# A nanobody interface with an Acidithiobacillus ferrivorans SAM-dependent methyltransferase

Target methyltransferase: MCKKLRLQPGERFIDIGAGWGGLLLWAAEHYGVHATGITLSQNQYTYVNQIIERKGLQSRVQMLLQDYRDIDESQPYDKVASVGMCEHVGRPNLPIYFAKIYRLLKPGGLVLNHGITAGGVG

Starting nanobody: QVQLVESGGGSVQAGGSLRLSCAASGQTSRINSYGWFRQAPGKEREGVAALIRSSGSTYYADSVKGRFTVSLDNAKNTVYLQMNSLKPEDTALYYCAAMLIIDETPDSEVVRLYWGQGTQVTVSA

Co-folded model of the target and the binder:
């Protein structure tokens, strides 16, 4: 996943629906990005922040307990990962979610959507 | 690679209407969604409207709901923003954007965000 996003050192990266932090931590450790992860799960938030602290990654990684609607848009991101969010947001909310992605992303930035894309199937 | 060219901007009195157009060219069959954005001087850019190509689903910012309509002519690869009941606070540089699929597998896709150069909309009191 990180190679598909073409991550470069110093880039701003956000993982929407960061889960247990696998992609988030890997990106920060191996690609030198400034990484933000978000989750709605208190358990995931607590677990990932313990790892961030143990690994001394606080200057490059943050994990937030936050709804995607509340993500700060004041500084756009170079790269966005969206893992399983189509199922989480539901069909009526997909337009709102995609509009949020447009607002978070710098021109020319990349988004990785991981999950079933509903191409011609309805 | 796609190119996006906006047109239809201009000056209008409050209460008036404008229709913006955004013509897409290049790898347009790979576009999965379109968006309209705006940026007023000294402010952050904001999303105005979005359209999902496969479903035709649309999204609008609360500030423009009921006044603006986004639509797509797939045959011409042209997305429109119809702006009615314009207000001075709608004054901004308006950008068209598209998400182009650059890589896909059965369980994931990577898209690149492309922007137009923008078209100015000025609404006077």
């Amino acid at each position: 996943m990180c190679k598909k996003l073409r991550l470069q050192p110093g880039e701003r990266f956000i993982d929407i629906g960061a889960g247990w932090g696998g992609l988030l931590l890997w990106a920060a450790e191996h690609y030198g990005v400034h990484a933000t992860g978000i989750t709605l799960s208190q358990n995931q938030y607590t677990y990932v922040n313990q790892i961030i602290e143990r690994k001394g990654l606080q200057s490059r990684v943050q994990m937030l307990l936050q709804d995607y609607r509340d993500i700060d848009e004041s500084q756009p991101y170079d790269k966005v990962a969206s893992v399983g969010m189509c199922e989480h947001v539901g069909r009526p909310n997909l337009p709102i979610y995609f509009a949020k992605i447009y607002r978070l992303l710098k021109p020319g930035g990349l988004v990785l959507n991981h999950g079933i894309t509903a191409g011609g199937v309805g | 690679q796609v190119q996006l060219v906006e047109s239809g901007g201009g000056s209008v009195q409050a209460g008036g209407s404008l229709r913006l157009s955004c013509a897409a060219s290049g790898q347009t069959s790979r576009i999965n969604s379109y968006g309209w954005f705006r940026q007023a001087p000294g402010k952050e850019r904001e999303g105005v409207a979005a359209l999902i190509r496969s479903s035709g689903s649309t999204y609008y910012a609360d500030s423009v709901k009921g006044r603006f309509t986004v639509s797509l002519d797939n045959a011409k690869n042209t997305v429109y923003l119809q702006m009615n009941s314009l207000k001075p606070e709608d004054t901004a540089l308006y950008y068209c954007a598209a998400m182009l699929i650059i890589d896909e597998t059965p369980d994931s896709e990577v898209v690149r965000l492309y922007w137009g150069q923008g078209t100015q909309v000025t609404v006077s009191a």

The site has two parts. A target helix bearing P95, F98 and Y102 meets all three binder CDRs and the framework, while target residues G108 to G115 pair with CDR3 through backbone hydrogen bonds. Numbering is sequential along each chain, without an antibody scheme. All structures and outcomes are computed, with a predicted interface score standing in for an assay.

## The helical face

The first variant, Y to H at position 34 with A to I at position 97, is inferior to the starting design by the score. Binder A97 in CDR3 rests against target Y102, which Y34 in CDR1 only grazes. Isoleucine may crowd that ring, but the variant cannot be placed reliably.

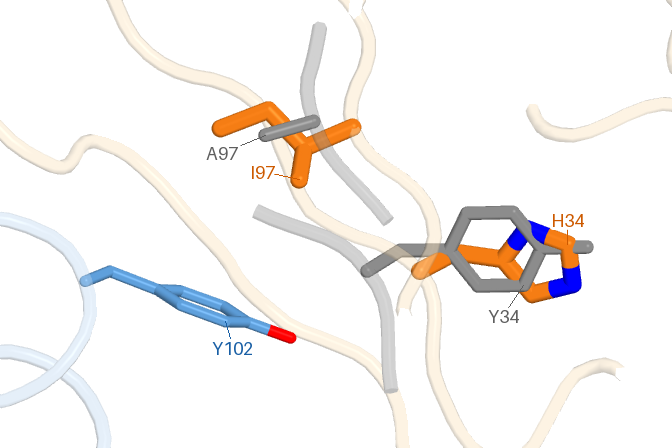
Binder A to I at 97 and Y to H at 34 are shown near target Y102, with old side chains gray, new ones orange and target residues blue. Only one of the repeated predictions is pictured each time, with dashes for its possible hydrogen bonds; the text goes by what most predictions agree on, which may be fewer bonds.

Y to R at position 34 with Y to V at position 59 is computed to be about neutral. The arginine finds no stable partner. In CDR2, valine keeps the tyrosine's contact with target P95 but loses I96 and A99, suggesting that those contacts are dispensable.

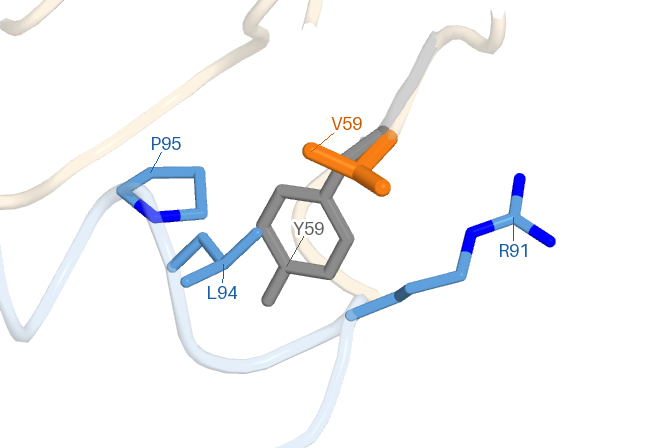
Binder Y to V at 59 is shown with target R91, L94 and P95, the old binder overlaid on the new pose.

S to V at position 54 with Y to P at position 59 also leaves the score essentially unchanged, so the starting design remains the incumbent. Neither residue at binder position 54 engages the target steadily, and proline at 59, like valine, retains only target P95.

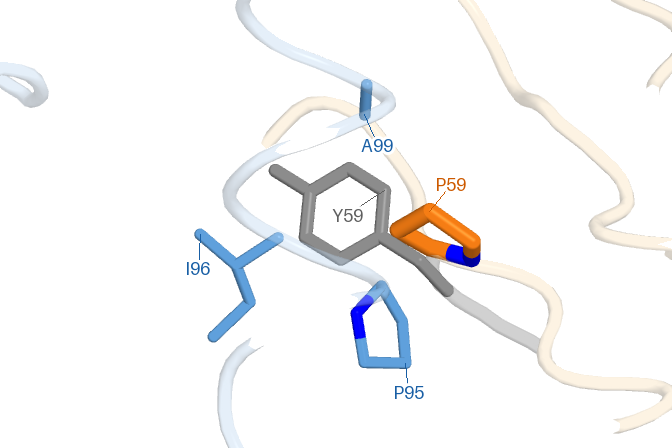
Binder Y to P at 59 is shown beside target P95, I96 and A99.

## The CDR3 strand

D to I at position 107 with V to P at position 110 is expected to reduce affinity sharply. In the incumbent, D107 touches target H114 and pairs with the G115 backbone, while V110 lies against target K4, L110 and L112. No dependable pose emerges. Proline lacks an amide hydrogen and could distort the paired strand, although either mutation may be responsible.

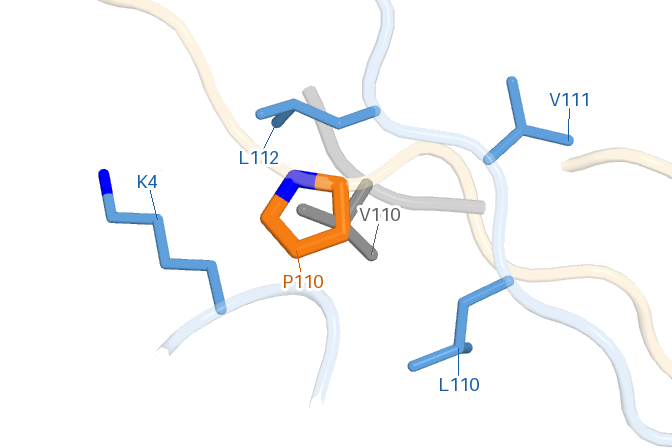
Binder V to P at 110 is shown with target K4, L110, V111 and L112.

V to M at position 110 with L to I at position 113 is computed to be unfavorable. Binder L113 normally contacts target Y102 and L105 and bonds to the backbone of G108 and G109. Both mutations preserve hydrophobicity, which hints that shape matters, but the pose is too uncertain to show how.

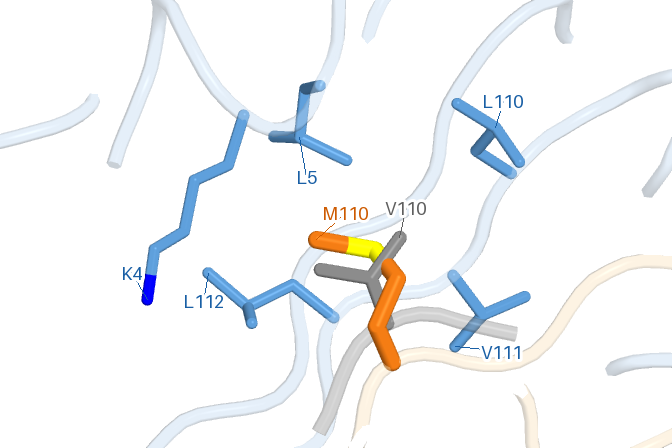
Binder V to M at 110 is shown among target K4, L5, L110 and L112.

M to L at position 99 with V to L at position 111 is expected to enhance affinity, and both mutations are carried forward. Binder L99 keeps the packing and backbone hydrogen bond to target Y102, though not the I101 contact, and binder L111 stays paired with target V111. Elsewhere, binder S57 gains target P95 and binder V110 loses target L112. These small shifts do not clearly explain the gain.

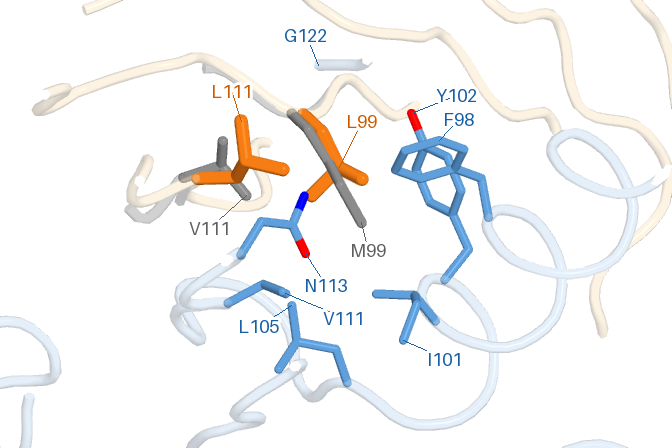
Binder M to L at 99 and V to L at 111 are shown with target F98, I101, Y102, V111 and N113.

## Around target F98 and Y102

Y to N at position 34 with A to M at position 98 is superior by the score and becomes the incumbent. The contacts offer no clear reason. Binder N34 lacks the backbone hydrogen bond to target Y102 that Y34 makes in the preceding incumbent, and M98, like alanine, only brushes that residue. Binder Y59 also loses target I96 and A99.

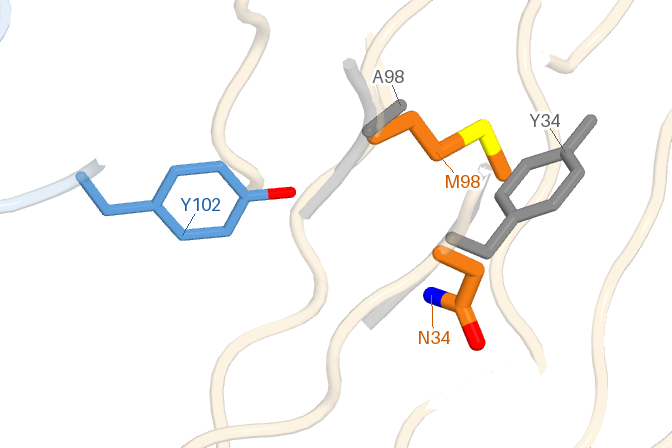
Binder Y to N at 34 and A to M at 98 are shown near target Y102, the old binder overlaid on the new pose.

S to Y at position 33 with A to S at position 97 is computed to be strongly unfavorable. Where binder S33 skims target F98, tyrosine reaches M85, F98 and V121. However, binder positions 97 and 99 lose their packing against target Y102, which framework R45 now engages, and binder I52 leaves target F98. The new contacts appear to displace more useful ones.

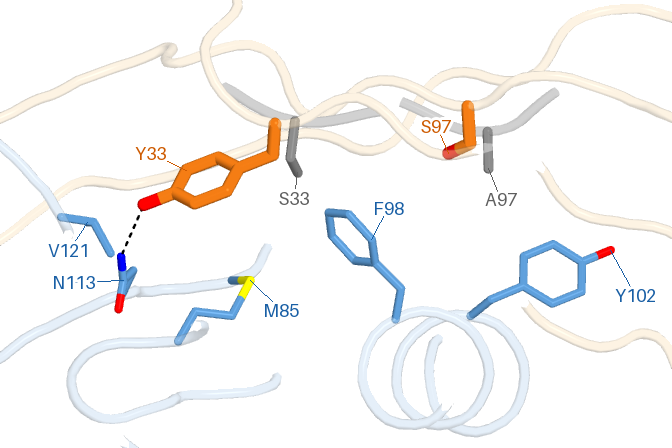
Binder S to Y at 33 and A to S at 97 are shown with target M85, F98, Y102 and V121.

A to Y at position 97 with S to H at position 108 is far inferior by the score. Binder Y97 meets target F98 instead of Y102, and binder R45 again gains Y102 as L99 loses it, suggesting a similar rearrangement. Binder H108 contacts target K4, L112 and H114 but lacks serine's hydrogen bond to K4. Binder R112 also loses its bond to target G108.

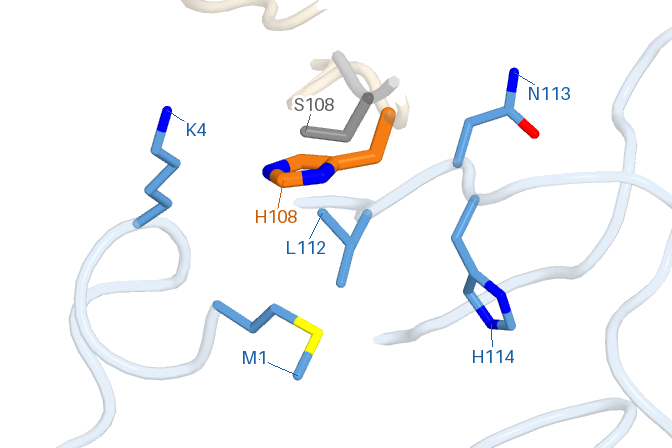
Binder S to H at 108 is shown with target M1, K4, L112 and H114.

I to L at position 52 with L to F at position 113 is expected to reduce affinity. Binder L52 keeps target F98 and adds L94. Binder F113 still contacts target Y102 and L105 and bonds to G109, but the backbone bond to G108 disappears, as does binder R112's packing there. The larger ring may loosen this end of the strand.

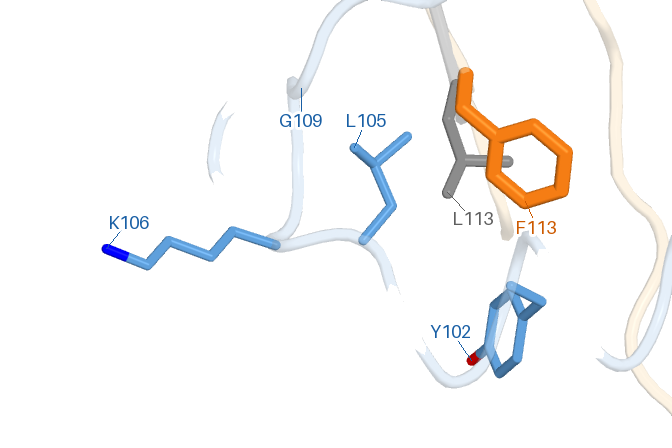
Binder L to F at 113 is shown beside target Y102, L105, K106 and G109.

For L to S at position 99 with I to E at position 102, the computed effect is strongly unfavorable. Serine gives up leucine's packing against target F98 and Y102. Binder E102 retains target L110 and forms a salt bridge with R6, which apparently cannot offset the lost hydrophobic contact.

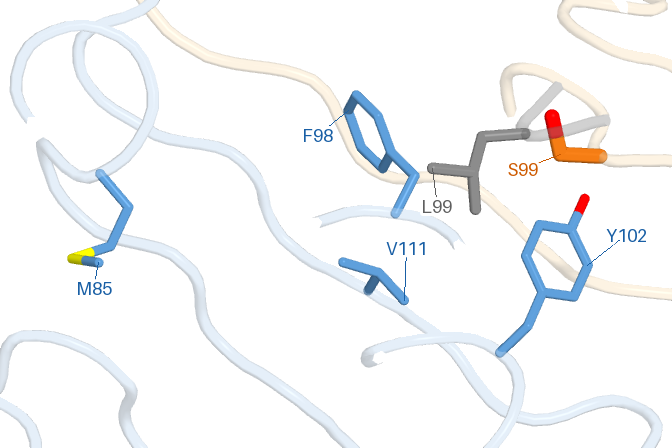
Binder L to S at 99 is shown with target M85, F98, Y102 and V111.

## The target strand and K4

S to Y at position 108 with V to I at position 110 is expected to enhance affinity, and this variant becomes the incumbent. Binder Y108 trades a hydrogen bond to target K4 for packing across M1, K4 and L112, while keeping H114. Binder I110 adds target L112 to valine's K4 and L110. The larger side chains plausibly cover this surface more fully. Binder D103 also gains a salt bridge to target K4, and binder A50 and Y59 reach target P95 and I96, respectively.

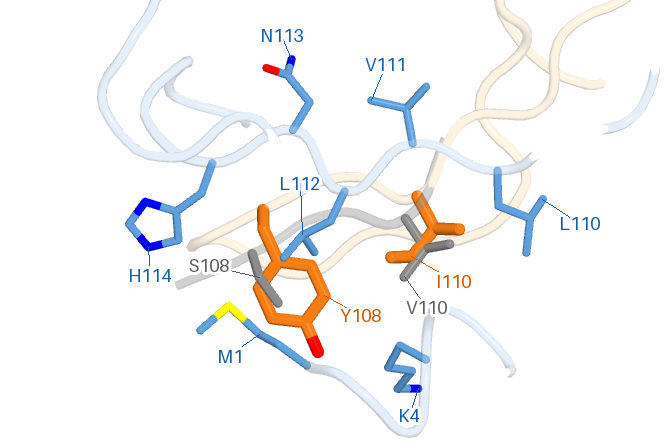
Binder S to Y at 108 and V to I at 110 are shown with target M1, K4, L110, L112 and H114.

S to W at position 57 with L to M at position 111 is markedly inferior by the score. Tryptophan adds target R91 to the P95 contact, and methionine preserves leucine's contacts with target V111 and N113. The cost may be indirect: binder E109 loses a hydrogen bond to target N113, and binder A50 and W115 lose target P95 and Y102, respectively.

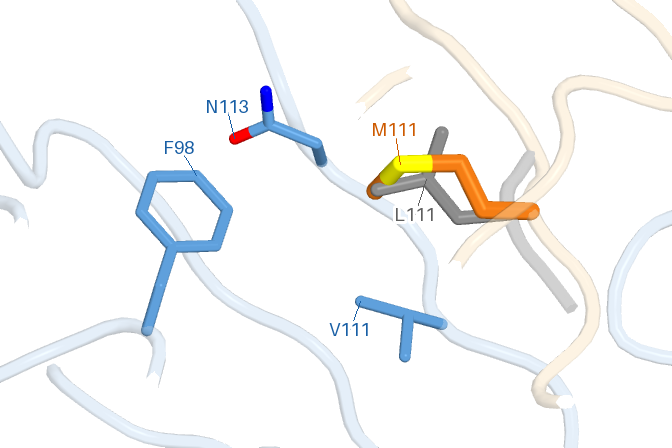
Binder L to M at 111 is shown beside target F98, V111 and N113.

P to A at position 106 with I to V at position 110 is computed to be roughly neutral and is not retained. Binder position 106 has no stable contact either way. Valine only grazes target K4, V111 and L112, and binder L99 loses its backbone bond to target Y102. Tolerance of this reversal suggests, without isolating it, that binder Y108 matters more than I110.

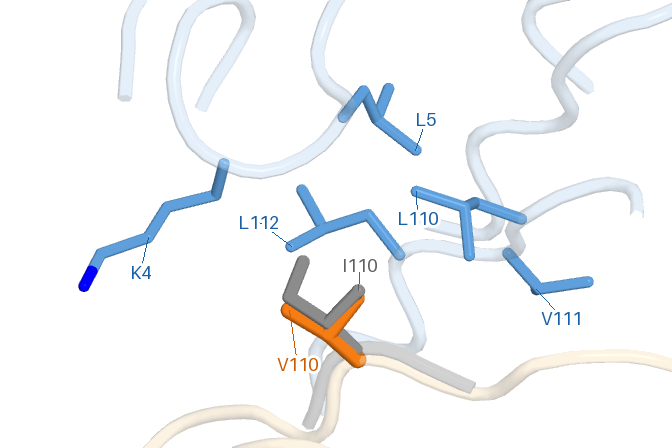
Binder I to V at 110 is shown with target K4, L110, V111 and L112.

With I to V at position 102 and P to A at position 106, predicted affinity hardly moves and the incumbent stands. Both positions appear peripheral. Valine keeps a marginal contact with target L110 and drops one with R6, while alanine just reaches target A118.

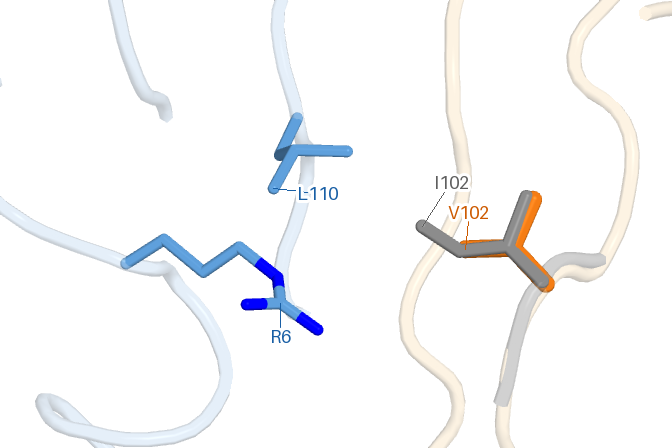
Binder I to V at 102 is shown near target R6 and L110.

L to A at position 99 with I to K at position 110 is expected to reduce affinity greatly. The variant has no trustworthy pose. Alanine is probably too short to replace leucine against target F98 and Y102, and lysine would bring a positive charge beside target K4 and the nonpolar L110 and L112.

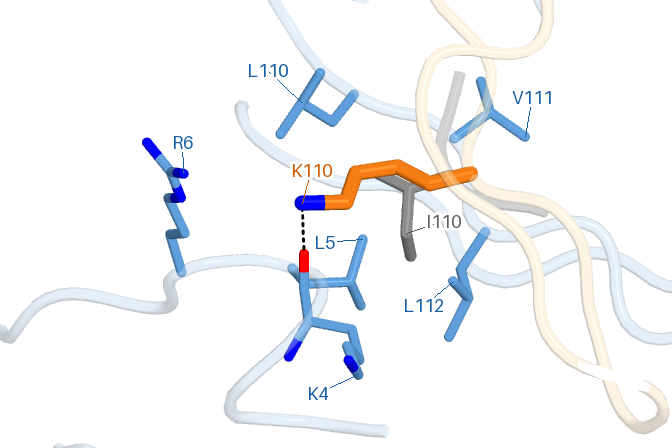
Binder I to K at 110 is shown with target K4, R6, L110 and L112.

## The whole interface

The best design carries N34, M98, L99, Y108, I110 and L111. It is far superior to the start by the score, and its interface is predicted with moderate confidence.

Its sequence is: QVQLVESGGGSVQAGGSLRLSCAASGQTSRINSNGWFRQAPGKEREGVAALIRSSGSTYYADSVKGRFTVSLDNAKNTVYLQMNSLKPEDTALYYCAMLLIIDETPDYEILRLYWGQGTQVTVSA

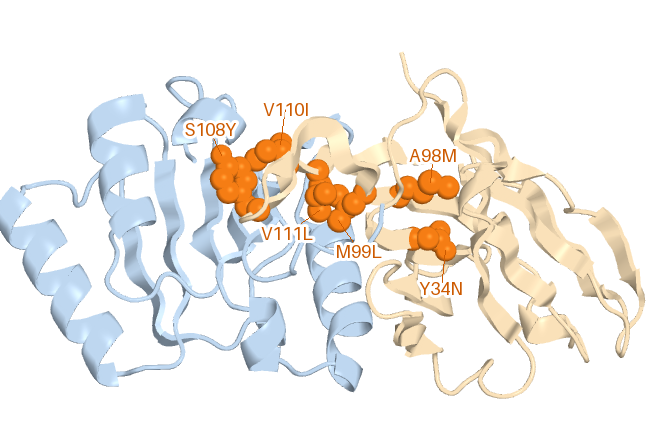
The final complex is shown with the target pale blue, the binder pale orange and side chains that differ from the start as orange spheres.

The predictions favor a CDR3 that pairs with the target strand through the backbone of binder positions 109, 111 and 113. Along it, they favor tyrosine at 108, isoleucine or valine at 110, and leucine at 111 and 113. Against target F98 and Y102, they favor small binder residues, serine at 33 and alanine at 97, together with leucine at 99. Binder positions 54, 59 and 106 tolerate the substitutions tried.

The predictions disfavor variants with proline, methionine or lysine at 110, a short side chain at 99, a replacement for A97 or L113, or tryptophan at 57 combined with methionine at 111. Because the mutations come in pairs, these preferences for single positions remain inferences. Added contacts generally do not help when the strand's hydrogen bonds or the packing around target Y102 are lost in exchange.